User: The target is carbon monoxide dehydrogenase subunit G, from Pseudomonadota.

Target sequence: MQLSEDHILPAPRDDVWAALHDPDVLRDCIPGCTELVAEGDDTLHASVTTKIGPVKATFKGTVSFSEERPPESFVLGGEGKGGVAGFAKGQAHIFLDEHPAGTLLRYEVEVKLGGKLAQLGSRLIASTSRKLSAQFFESFAARFQQQDR

Starting minibinder: GPPLPPEELKELVKEAIRLAFSFIAAAARLRGRRVSFEFDVEVSGPAEPEEIVQELFMQALFTGFALVSQ

The structures, and each swap's effect on binding, are computed rather than measured. What does Leu30Arg do in the binder's first helix?

Expert: Predicted affinity rises, and Arg30 joins the running best. Leucine only grazes target Gly77, while the longer arginine also brushes Gly78. Such faint contacts do not explain the gain.

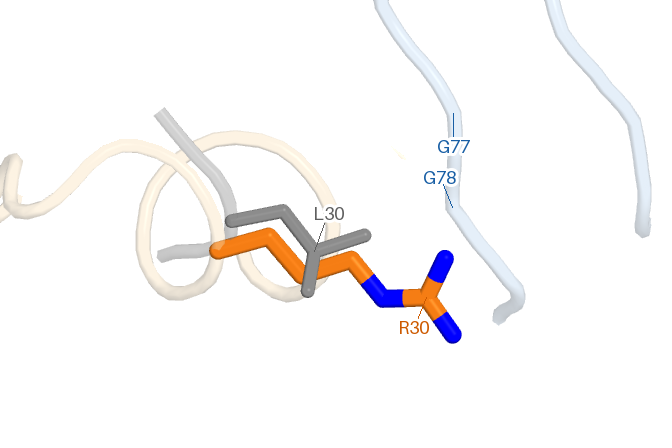
Leu30Arg beside target Gly77 and Gly78, with the old side chain gray, the new one orange and target residues blue. Throughout, dashed lines are the polar contacts of just the one model drawn; a bond that most other predictions lack is treated as absent in the text.

User: What about Phe57Ile, in the second helix?

Expert: This swap is predicted to be damaging, so Phe57 stays. Its ring rests against target Leu113 and Leu117, whereas isoleucine reaches only Leu117. Binder Gln54 also loses hydrogen bonds to the backbone of target Gly121 and Ile125. The larger ring probably fills this hydrophobic patch better.

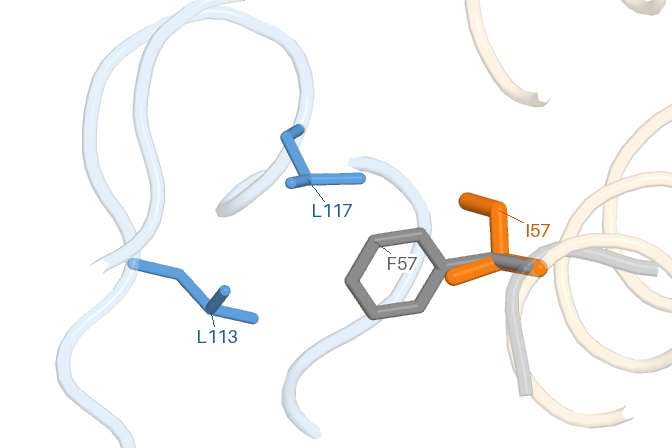
Phe57Ile with target Leu113 and Leu117.

User: And Glu15Ala, in the first helix?

Expert: It is predicted to be tolerated, but is not carried forward. Glutamate skims target Val84 and Ala85; alanine settles against Ala85, and binder Leu19 picks up target Gly82. The charge seems to contribute little.

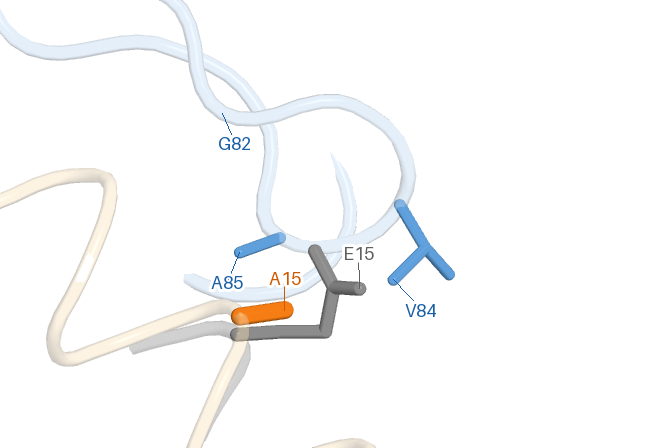
Glu15Ala near target Gly82, Val84 and Ala85.

User: How does Leu9Ala fare, earlier in that helix?

Expert: Predicted affinity falls sharply, and Leu9 is retained. Leucine lies against target Val55, while alanine has no stable contact with the target. Losing that hydrophobic anchor appears to outweigh a new contact between binder Arg31 and target Phe74.

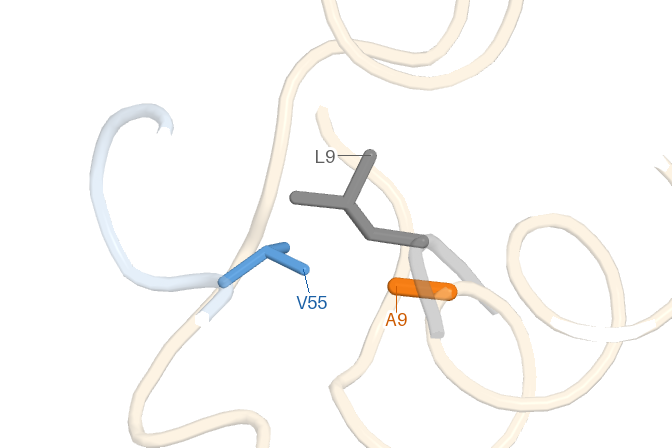
Leu9Ala with target Val55.

User: The next step is Phe23Met, also in the first helix. What happens?

Expert: The swap is predicted to be advantageous, so the running best now carries Met23 and Arg30. Methionine keeps the ring's contacts with target Gly78, Glu79, Ala88 and Lys89, but gives up Gly90. Binder Ala26 now meets target Gly78, and binder Ala27 forms a backbone hydrogen bond with target Gly77, although binder Phe62 leaves target Pro31. A slimmer, flexible side chain may let the helix sit closer to this glycine-rich surface.

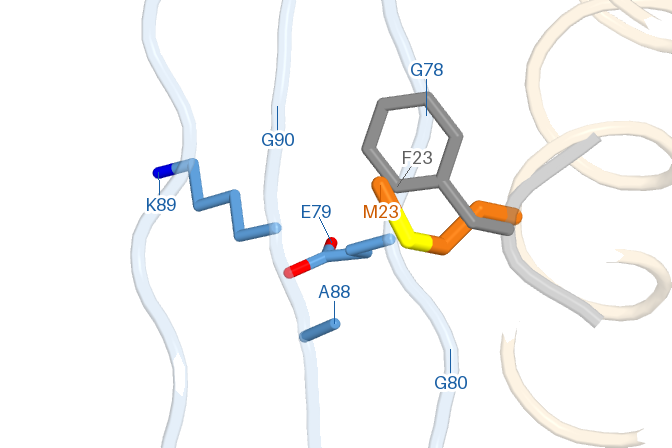
Phe23Met among target Gly78, Glu79, Ala88, Lys89 and Gly90.

User: What does Glu42Asp do in the binder's strand?

Expert: Predicted affinity holds steady, and Glu42 stays. Both residues pair with target Lys56 through a backbone hydrogen bond, which plausibly makes side-chain length unimportant here.

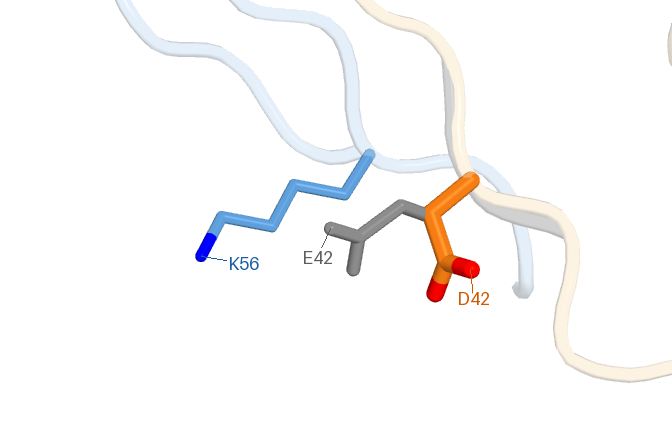
Glu42Asp beside target Lys56.

User: How about Leu12Met, in the first helix?

Expert: It is predicted to be tolerated, leaving the running best unchanged. Leucine leans on target Lys116, which methionine only brushes, and binder Ala26 loses touch with target Gly78. Neither contact looks decisive.

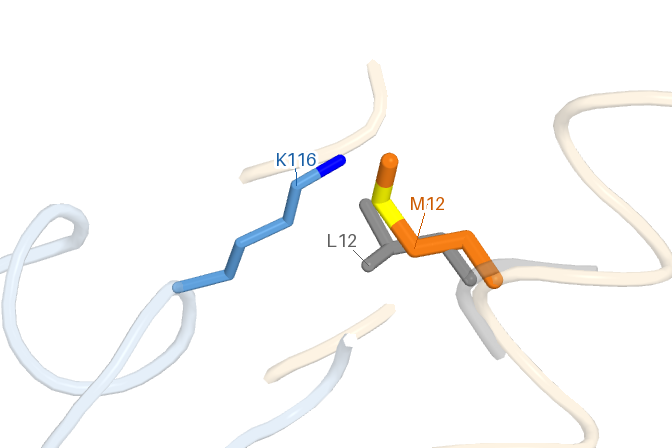
Leu12Met with target Lys116.

User: And Glu38Tyr, in the strand?

Expert: There is little change in predicted affinity, so Glu38 remains. The backbone hydrogen bond with target Lys60 persists, and tyrosine also lies against that lysine. Binder Ala26 and Leu67 lose their respective contacts with target Gly78 and Val63, perhaps offsetting the addition.

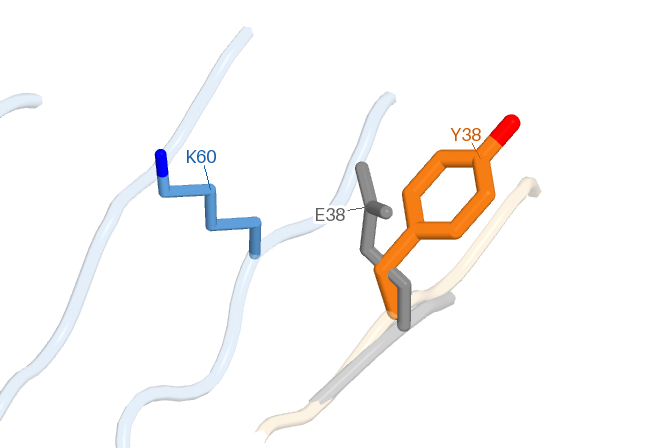
Glu38Tyr beside target Lys60.

User: What follows from Gln54Glu, in the second helix?

Expert: This step is predicted to be tolerated and is not adopted. Glutamine hydrogen-bonds to the backbone of target Leu120, Gly121 and Ile125. Glutamate, whose charged side chain cannot donate hydrogen bonds, loses these but still touches target Leu124 and Ile125. Those bonds apparently bring little net benefit.

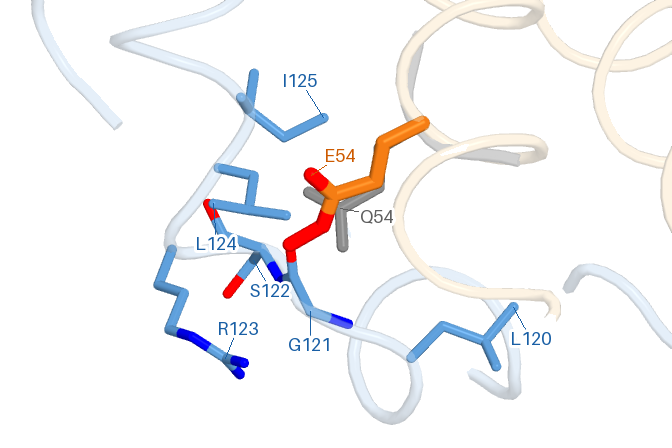
Gln54Glu along target residues Leu120 to Ile125.

User: What does Ala16Gly do in the first helix?

Expert: Predicted affinity stays about level, and Ala16 is kept. Removing the methyl group gives up target Leu117 for a glancing contact with Ala85. Binder Leu19 gains target Ala85 and binder Phe62 regains target Pro31, which may compensate.

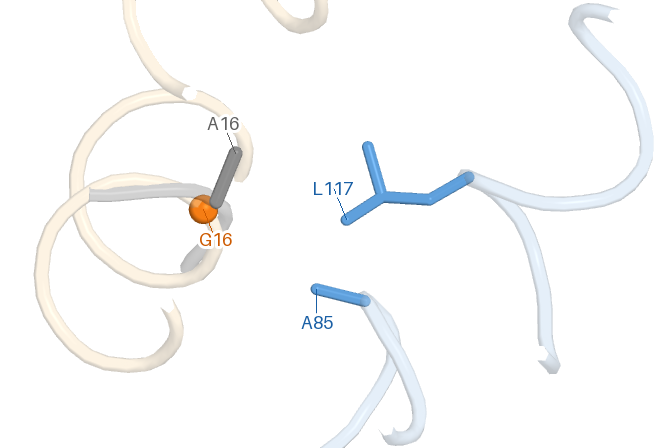
Ala16Gly with target Ala85 and Leu117.

User: And Leu12Val, in the same helix?

Expert: Valine is predicted to be tolerated, though the running best keeps leucine. Contact with target Lys116 gives way to a light touch on Leu120. Together with methionine, this suggests some freedom in hydrophobic shape here.

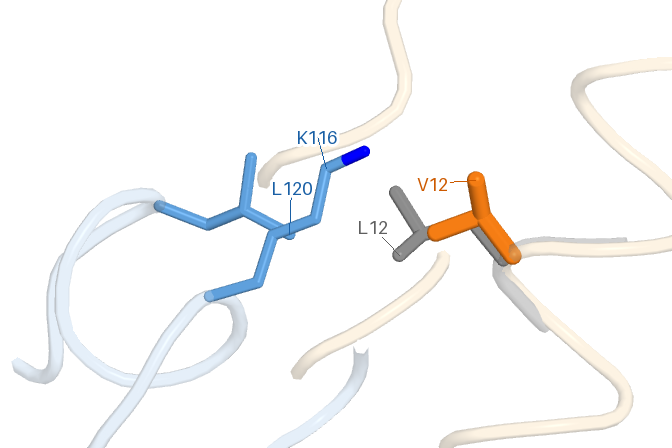
Leu12Val near target Lys116 and Leu120.

User: How does Gln54Ser fare in the second helix?

Expert: Predicted affinity rises, and Ser54 joins Met23 and Arg30 in the running best. Serine drops glutamine's hydrogen bonds to the target backbone and keeps only the contact with target Leu124. Binder Glu51 gains target Ile52, while binder Val13 loses target Val55. Since glutamate shed the same bonds without benefit, the smaller size may be what helps, perhaps by letting the helix settle differently.

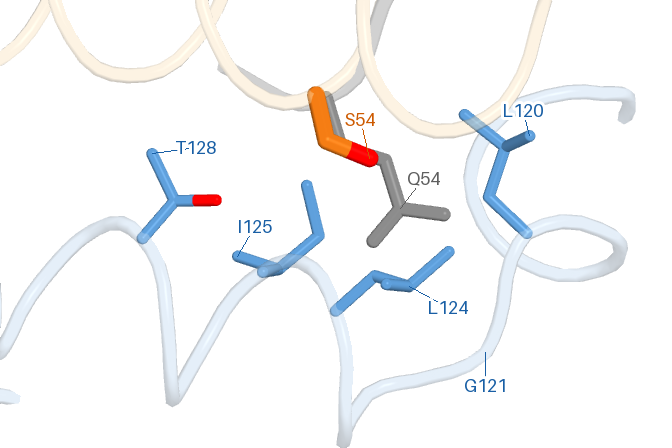
Gln54Ser with target Leu120, Gly121, Leu124, Ile125 and Thr128.

User: What about Met58Arg, a turn further along?

Expert: That swap is predicted to be damaging, so Met58 stays. Methionine nestles against target Ile125, Thr128 and Ser129. Arginine instead meets target Leu3 and Arg130 and forms a salt bridge with Glu5. Binder Leu19 also loses target Gly80, Lys81 and Phe87. The salt bridge probably cannot repay the lost packing and the repulsion from target Arg130.

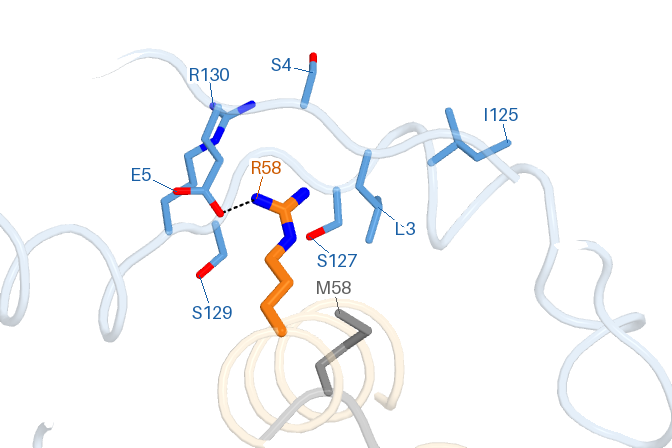
Met58Arg among target Leu3, Glu5, Ile125, Ser129 and Arg130.

User: What happens with Gly45Glu, in the loop after the strand?

Expert: Predicted affinity is essentially unchanged, and Gly45 remains. Glutamate turns a faint contact with target Pro54 into a fuller one, to no evident advantage.

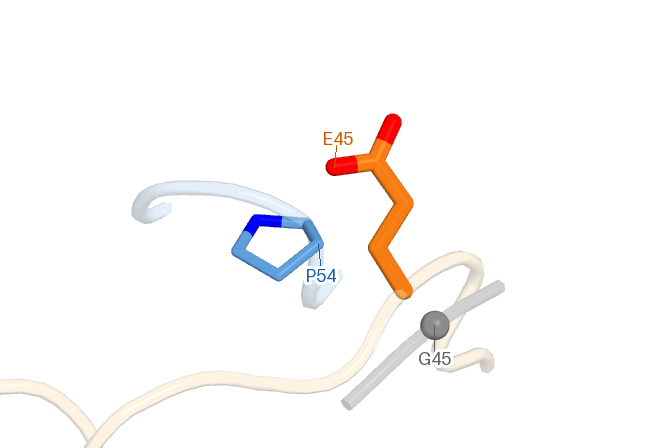
Gly45Glu beside target Pro54.

User: And Ala47Gly, in the same loop?

Expert: It is predicted to be tolerated and is not carried forward. Glycine loosens alanine's contact with target Pro54, while binder Ile52 picks up that proline. Other nearby contacts come and go, seemingly in balance.

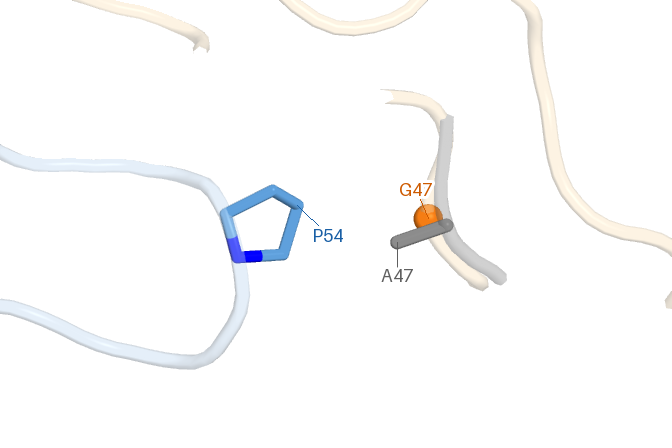
Ala47Gly with target Pro54.

User: What does Glu15Phe do in the first helix?

Expert: Predicted affinity falls steeply, so Glu15 stays. Where glutamate skims the target loop from Gly82 to Ala85, the ring presses against target Gly80, Lys81, Gly82, Ala85, Gly86, Phe87 and Leu117. Meanwhile, binder Leu19 loses target Gly80, Lys81 and Phe87. Because alanine is tolerated here, the likely problem is bulk displacing Leu19, more than the loss of charge.

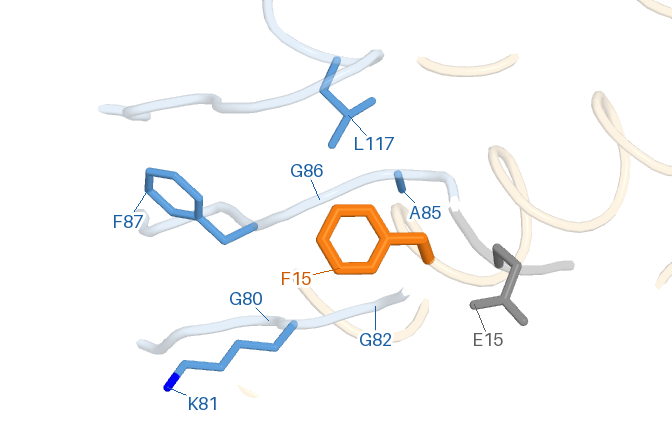
Glu15Phe among target Gly80, Lys81, Gly82, Ala85, Gly86, Phe87 and Leu117.

User: Which design is best overall?

Expert: The one combining Phe23Met, Leu30Arg and Gln54Ser, whose predicted affinity is far above that of the start.

Its sequence is: GPPLPPEELKELVKEAIRLAFSMIAAAARRRGRRVSFEFDVEVSGPAEPEEIVSELFMQALFTGFALVSQ

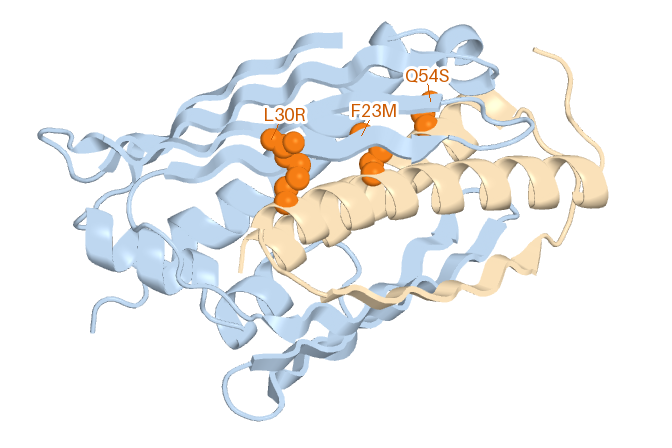
The whole final complex, with the target pale blue, the binder pale orange and side chains that differ from the start as orange spheres.

User: What does this target want from a binder?

Expert: The predictions favor a binder strand, from Arg34 to Glu42, that pairs backbone to backbone with target residues Ser64 to Lys56, supported by two helices with largely hydrophobic contacts. The side chains tried at binder positions 38 and 42 make little difference.

In the first helix, they favor leucine at position 9 to reach target Val55, room for Leu19 against target Gly80, Lys81 and Phe87, and flexible methionine at 23 over the glycine-rich strands. Arginine is preferred to leucine at 30, for unclear reasons. In the second helix, they favor small serine at 54 beside target Leu124, an aromatic ring at 57 against target Leu113 and Leu117, and uncharged methionine at 58 along target Ile125, Thr128 and Ser129.

They argue against shrinking binder Leu9 or Phe57, placing a positive charge at 58 near target Arg130, or adding a bulky ring at 15, where new contacts appear to come at a neighbor's expense.